Designing a minibinder against a YtkA-like protein

The target is a YtkA-like domain-containing protein from Sphaerotilus mobilis, and the binder is a miniprotein of 72 residues.

Target sequence: MTPPRSTPGWAVRLGVWLGVLLGVTALPARAACGDTLPQPGRAVIAANGLQLAHAPTVWPLPVGEPFGLDIELCGTAAALLQVEADMPAHRHGLNYRVQLRQTAPGRYRADGLLLHMPGRWRLLFDLGPAQSPQRLVRSVDVD

Starting binder: GRIVRVPARSDDGRRTLTVYLDESNVDEGVPYIFAAIAQALSLGDIAYAFKILEIFLKLRGLTLDDVRIEFR

The two are predicted to dock like this:
């Protein structure tokens, strides 16, 4: 009786060390919504298990000069349909379409926002579907 | 400098506020501001239309008396 020519020694030891290395994996860091957006003026708003992050191209928000928003939607497959702004103290808001484009899945750029007066403004984000849109709101004070 | 004619017209075309600006006071924000003036005219809020114009001019160091304005 001759034992078979198996080589279990190094294979078992390699398996143990590989198992230990694989068992000590770093927990994946979960990126927070908007982490890749520019930091000045960045904010996150949340409703019903979804989040909208946005960051302005100019901070502090200017009066009388156009600016843009970089926007990320998280926790939803809905599209961003529209970005608007209005003043709760007046019957007036923007009287033009903000230029909105998708730049990547869940990422958008809005351009041509202009806040024509100082005071309290609401930024309004309408998410799809178009027949039953959801609206997210951020209030800002502008000098 | 060269003078640029900038109109704001109400949706029904019954009201037009026209401002004559030196080109040094014209920038990419002008179309957006004059869209807001046009909305105020469309809503019949003439006082608010002129308030928007005053703020626009003030940001450029101007007053209503510094520019030619036509309103009809």
């Amino acid at each position: 009786m001759t034992p078979p020519r198996s080589t279990p020694g190094w294979a078992v030891r390699l398996g143990v060390w590989l198992g230990v290395l694989l068992g000590v994996t770093a927990l994946p860091a979960r990126a927070a919504c908007g982490d890749t957006l520019p930091q000045p003026g960045r904010a996150v708003i949340a409703a019903n298990g979804l989040q909208l992050a946005h960051a302005p191209t100019v901070w502090p928000l200017p009066v009388g000069e156009p600016f843009g928003l970089d926007i990320e939607l998280c926790g939803t497959a809905a599209a961003l349909l529209q970005v608007e702004a209005d003043m709760p103290a007046h019957r007036h808001g923007l009287n033009y379409r903000v230029q909105l484009r998708q730049t990547a899945p869940g990422r958008y750029r809005a351009d041509g926002l202009l806040l024509h007066m100082p005071g309290r403004w609401r930024l309004l984000f309408d998410l799809g579907p178009a027949q039953s849109p959801q609206r997210l709101v951020r209030s800002v004070d502008v000098d | 400098g060269r003078i640029v004619r900038v109109p704001a017209r109400s949706d029904d075309g019954r009201r037009t506020l026209t401002v004559y600006l030196d080109e040094s006071n014209v920038d990419e924000g002008v179309p957006y501001i004059f869209a807001a003036i046009a909305q105020a005219l469309s809503l019949g809020d003439i006082a608010y239309a002129f308030k928007i114009l005053e703020i626009f001019l003030k940001l450029r160091g101007l007053t209503l008396d510094d520019v030619r304005i036509e309103f009809r």

The site is mostly loops, with hydrophobic residues (V63, P66, Y96, L114, M117, P118) beside polar ones (H90, H92, N95, H116). The binder meets it with two helices and nearby loops. Every residue named here below position 60 belongs to the binder, and every one above it to the target.

All structures and effects come from a prediction model, and real binding may differ. Each design is built from and compared with the best so far, called the reference, which is initially the starting binder.

The first design combines A40->H, L43->F and Y48->K. A40 grazes the target's H92, L43 rests against it, and Y48 lies against H90, H92 and M117 while hydrogen bonding to H116. Predicted affinity is much lower, and no reliable pose emerges. Losing the well-connected tyrosine ring is a plausible cause, though the other substitutions could also crowd H92.

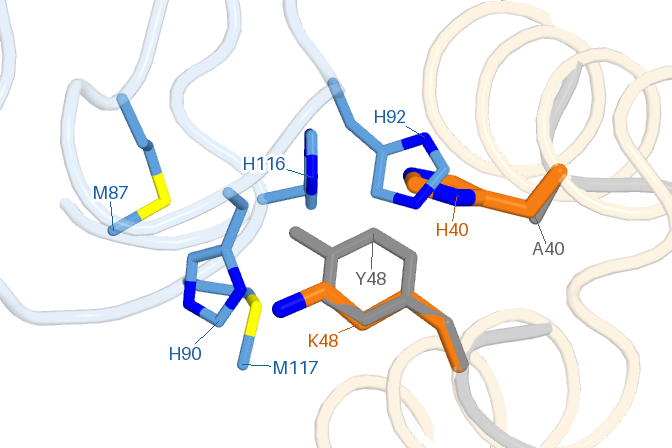
Y48->K and A40->H are overlaid on the reference pose near H90, H92, H116 and M117, with old side chains gray, new ones orange and target residues blue. Here and below, any dashes link polar atoms that lie close in one sampled model; only those that persist from model to model count as bonds in the text.

Next come A36->V, K51->Y and L59->H, at residues touching H116, M117 and V63, respectively. This design is predicted to bind worse. Its placement is uncertain, so the loss cannot be traced to any one contact.

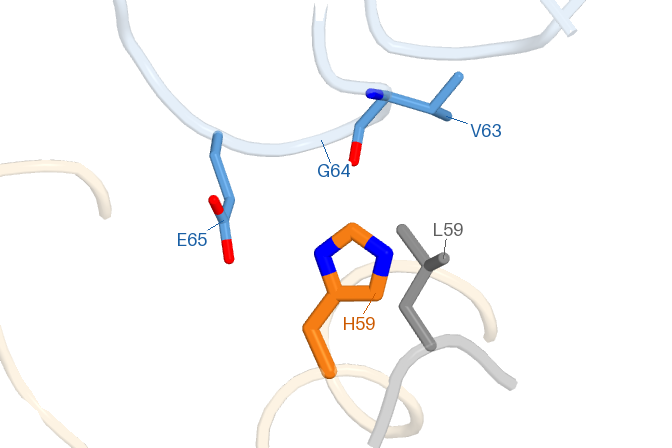
L59->H is shown beside target V63, G64 and E65.

Q39->G, L43->K and L59->K replace side chains that lie against N95, H92 and V63. Together they are predicted to boost binding greatly, and this design becomes the reference. G39 only brushes N95, while K43 and K59 keep the leucines' contacts and add hydrogen bonds to the backbone of R91 and V63, respectively. Binder D45 also settles against H92, and Y48 against H116. Lysine may suit these spots because its hydrocarbon stem can pack while its amine reaches a backbone carbonyl, but the three substitutions share the credit.

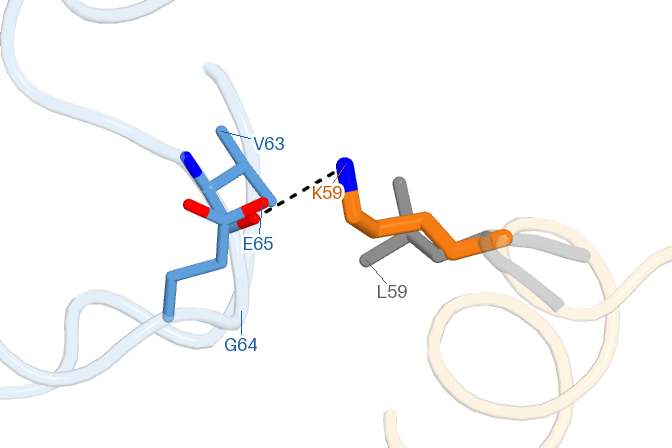
L59->K is shown with target V63, G64 and E65.

G29->Y, A35->H and A36->Y put rings on the first helix. G29 skims P66 and L114, A35 touches Y96 and makes a backbone hydrogen bond to N95, and A36 sits against H116. The combination is predicted to be very damaging. The model finds no dependable pose, perhaps because this helix lies too close to the target for so much bulk.

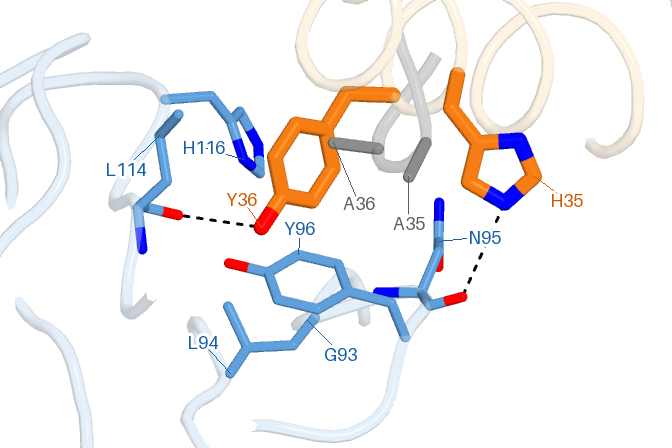
A36->Y and A35->H appear near target N95, Y96, L114 and H116.

Another design joins A36->Y, opposite H116, with G29->H, near P66 and L114, and I33->L, which alters a contact with L114. Predicted affinity is far lower, with no trustworthy placement. Crowding is again possible, although the role of each substitution is unresolved.

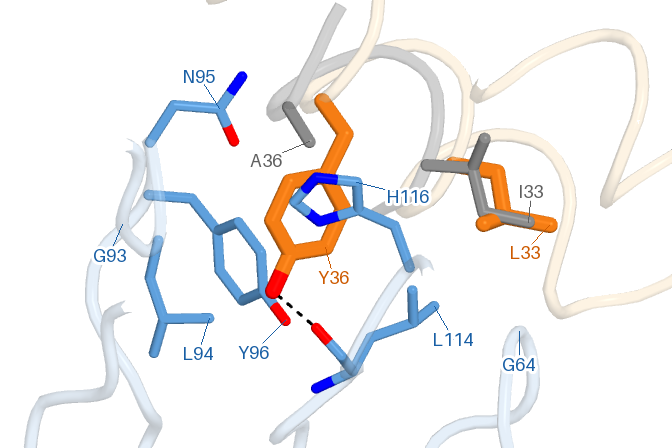
A36->Y and I33->L are drawn with target G64, N95, L114 and H116.

I52->L moves just one methyl branch in a second-helix side chain that presses on H116. It is predicted to diminish binding sharply. L52 still touches H116, but binder Y48 loses its hydrogen bond to that histidine. The shape of isoleucine may help keep the two rings aligned, which would explain why equal size and hydrophobicity are not enough.

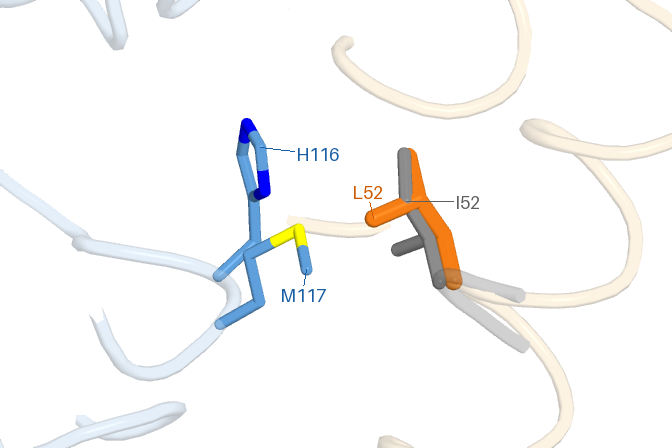
I52->L is shown next to target H116 and M117.

I33->T makes the side chain against L114 smaller and more polar. The design is predicted to bind much worse and has no convincing pose. In this sequence context, the interface may depend on the hydrophobic cover that isoleucine gives L114.

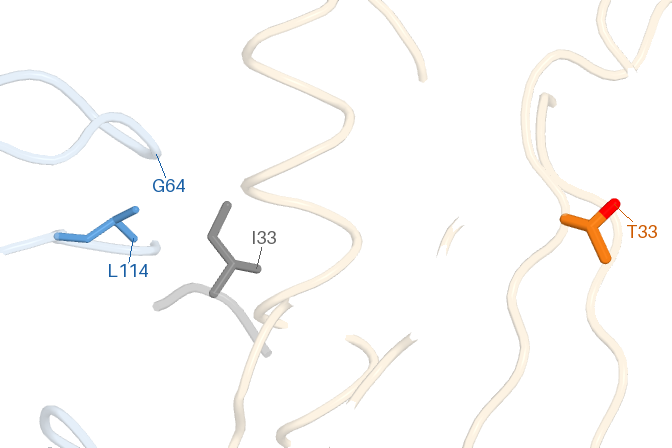
I33->T is overlaid on the reference pose near target G64 and L114.

Y32->L, Y48->S and I55->Q come together. Y32 spans P66, Y96, G112 and L114, Y48 nestles among the site's histidines and M117, and I55 touches M117. Predicted affinity is much lower, and the binder cannot be placed reliably. Removing both broad aromatic surfaces probably costs considerable packing, though their separate contributions are unknown.

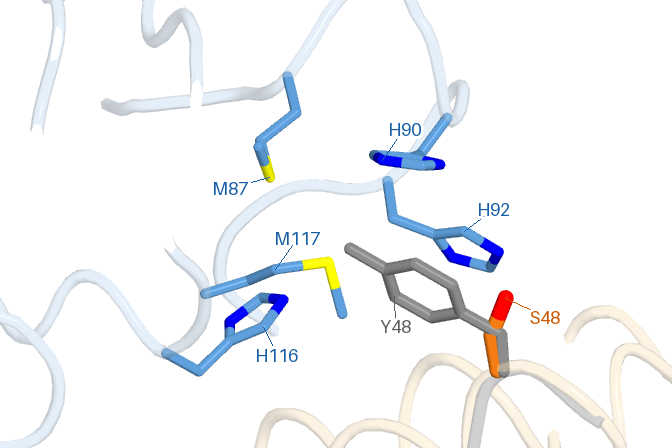
Y48->S is overlaid on the reference pose among target H90, H92, H116 and M117.

The next substitutions are G29->M, G39->F and I52->Q. The glycines lightly touch the target, G29 at P66 and L114 and G39 at N95, while I52 lies against H116. The set is predicted to be highly damaging, leaving the pose uncertain. That fits the sensitivity already seen at position 52, but added bulk at either glycine could contribute.

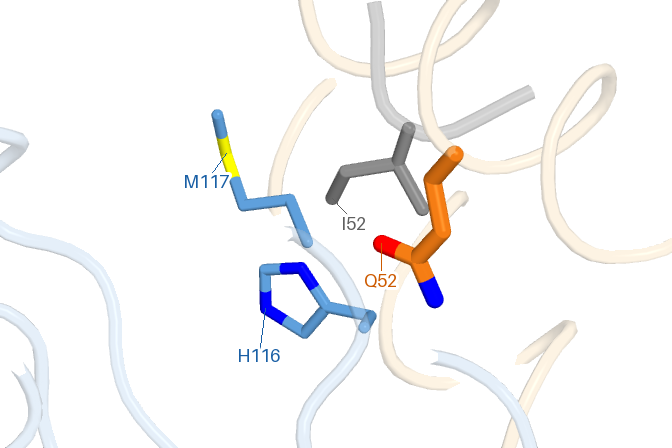
I52->Q is drawn beside target H116 and M117.

D45->V changes a loop residue that both leans on H92 and hydrogen bonds to it. Predicted affinity is far lower, and no clear pose remains. Valine's side chain cannot hydrogen bond, so the histidine probably needs a polar partner here.

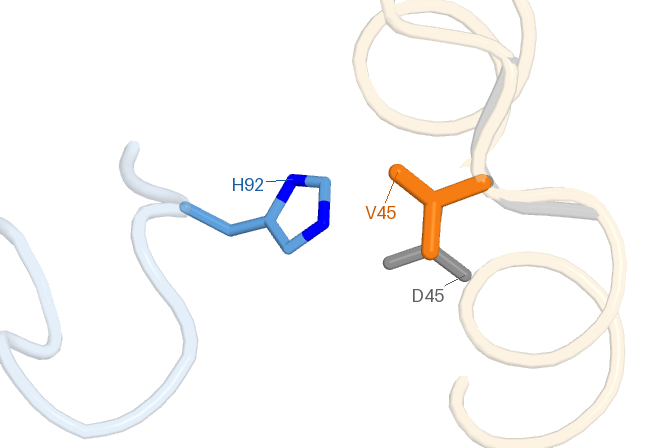
D45->V is overlaid on the reference pose beside target H92.

G29->A adds a methyl group where the first helix skims P66 and L114. This is predicted to be advantageous, and the design becomes the reference. A29 keeps those light contacts and also grazes G64. Alanine may fill a small gap, and it generally stabilizes a helix better than glycine does.

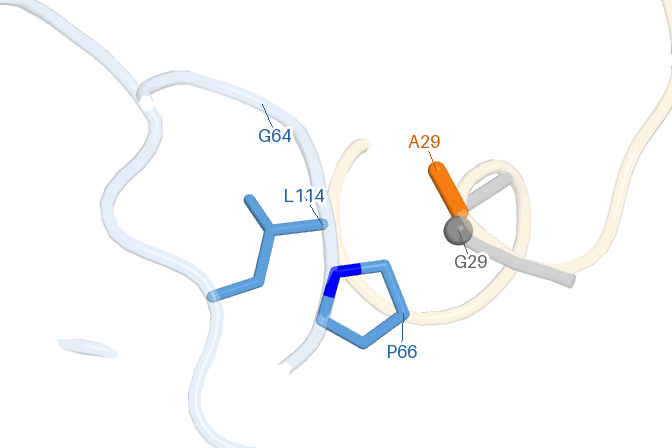
G29->A is shown with target G64, P66 and L114.

A36->L, A38->K and A40->P replace three alanines, the first resting on H116 and the others just reaching N95 and H92. The design is predicted to bind far worse, with no reliable placement. Leucine could crowd H116, and proline could distort the helix.

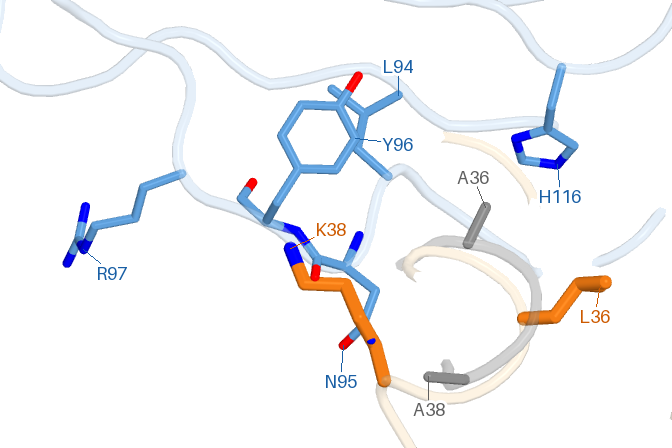
A36->L and A38->K are overlaid on the reference pose near target N95, Y96, R97 and H116.

I33->S, A36->F and K59->R alter the contact of I33 with L114 and H116, that of A36 with H116, and the packing and hydrogen bond of K59 at V63. They are predicted to diminish binding severely, and the pose is unresolved. Every design that enlarges A36 has fared worse, which suggests limited room, although that change never appears alone.

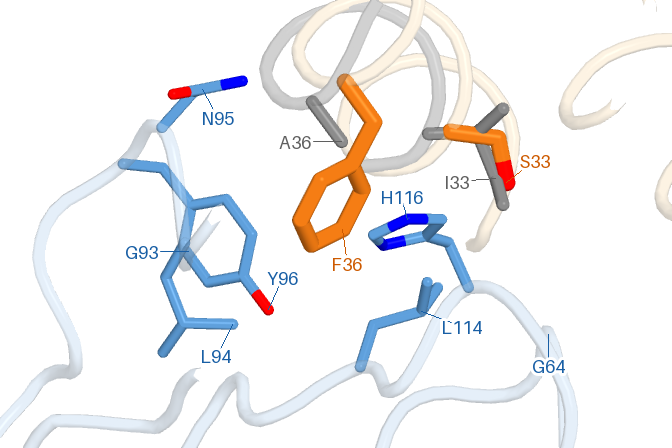
A36->F and I33->S appear with target G64, N95, L114 and H116.

A40->L enlarges a residue that only brushes H92. Predicted affinity is much lower, and the model cannot settle on a pose. A faint contact need not mean spare room: leucine may obstruct H92 or the binder side chains gathered around it.

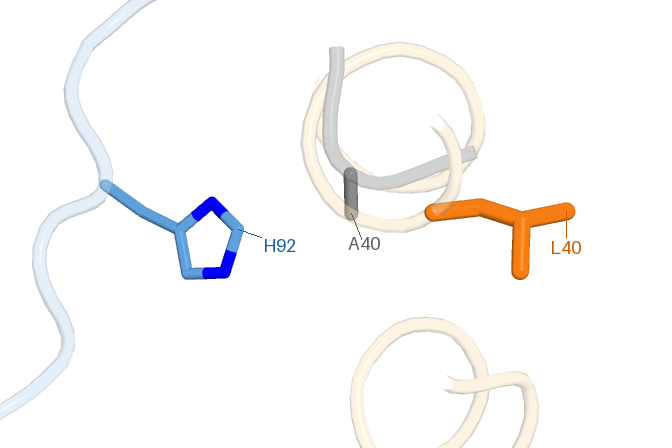
A40->L is overlaid on the reference pose next to target H92.

A35->P changes the residue that touches Y96 and hydrogen bonds through its backbone to N95. It is predicted to diminish binding. P35 keeps both interactions, so the contacts do not explain the result. Proline lacks the amide hydrogen used in helical bonding and may strain the helix.

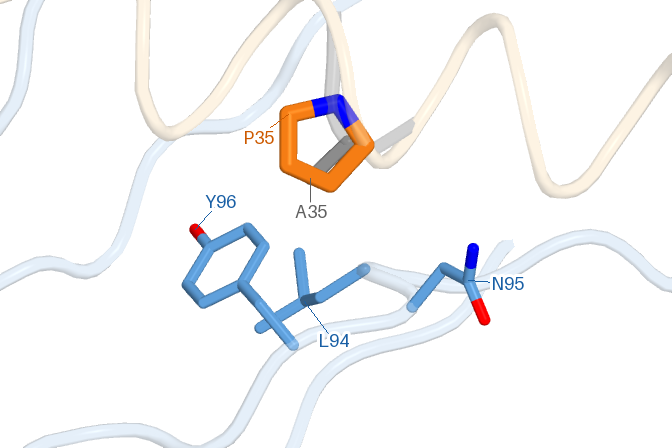
A35->P is shown beside target L94, N95 and Y96.

A29->Y puts a ring where alanine lightly touches G64, P66 and L114. The design is predicted to bind much worse. Y29 lies against E65 and P66 and binder K59 gains contact with G64, but binder E28 loses its contact with P66. The ring seems to displace a neighbor, suggesting that this space suits something as small as a methyl group.

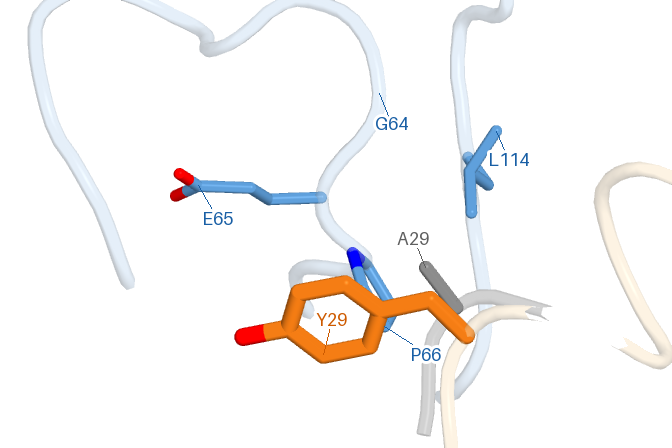
A29->Y is drawn with target G64, E65, P66 and L114.

E28->R, I33->T and K51->E change residues that touch, in order, P66, the L114 and H116 pair, and M117. Predicted affinity is higher, and the design becomes the reference. R28 and E51 keep their predecessors' contacts, while T33 only grazes L114, so the contacts do not account for the gain. I33->T alone was predicted to be very damaging when position 29 was glycine. A29 or the two charge reversals may compensate for it, but no design separates these possibilities.

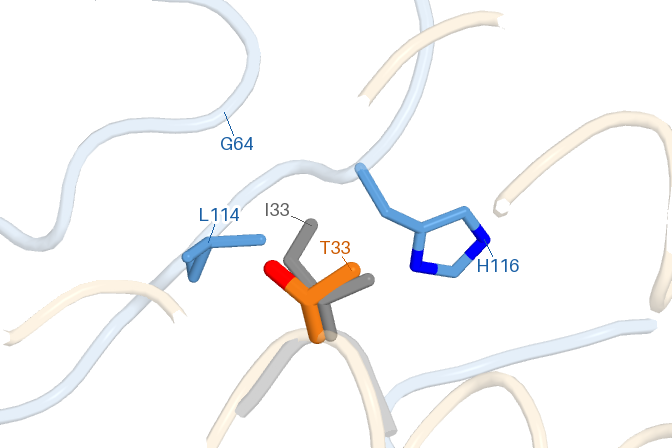
I33->T is shown near target G64, L114 and H116.

This design is the best overall. It carries E28->R, G29->A, I33->T, Q39->G, L43->K, K51->E and L59->K, has a confidently modelled interface, and is predicted to bind far better than the starting binder.

Final binder: GRIVRVPARSDDGRRTLTVYLDESNVDRAVPYTFAAIAGALSKGDIAYAFEILEIFLKKRGLTLDDVRIEFR

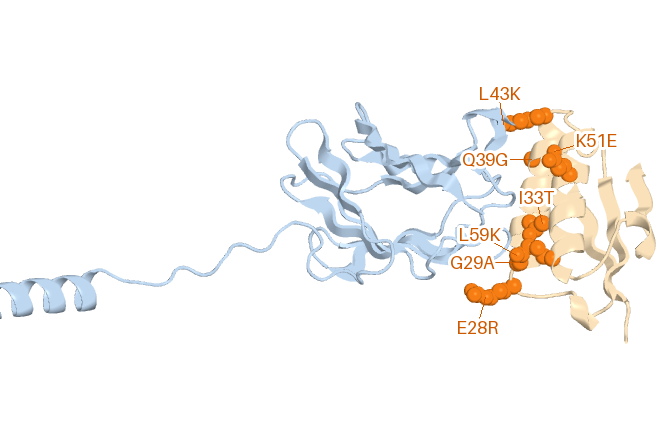
The final complex shows the target in pale blue and the binder in pale orange, with side chains that differ from the start as orange spheres.

For this target, the predictions favor an interface built around two binder tyrosines: Y32 across P66, Y96, G112 and L114, and Y48 among H90, H92, H116 and M117. Both were replaced only alongside other substitutions, so their importance is inferred mainly from their contacts. Single substitutions more directly support isoleucine at 52 against H116 and aspartate at 45 as a hydrogen-bonding partner for H92. I55 adds hydrophobic cover on M117, and lysines at 43 and 59, introduced together with G39, combine packing with hydrogen bonds to the target's backbone.

Along the first helix, the predictions favor alanine at 29, 35 and 40, and probably at 36. They argue against bulk at these close approaches, proline in that helix, and hydrophobic replacement of D45. Position 33 depends on context, with threonine favored only in the company of R28, A29 and E51.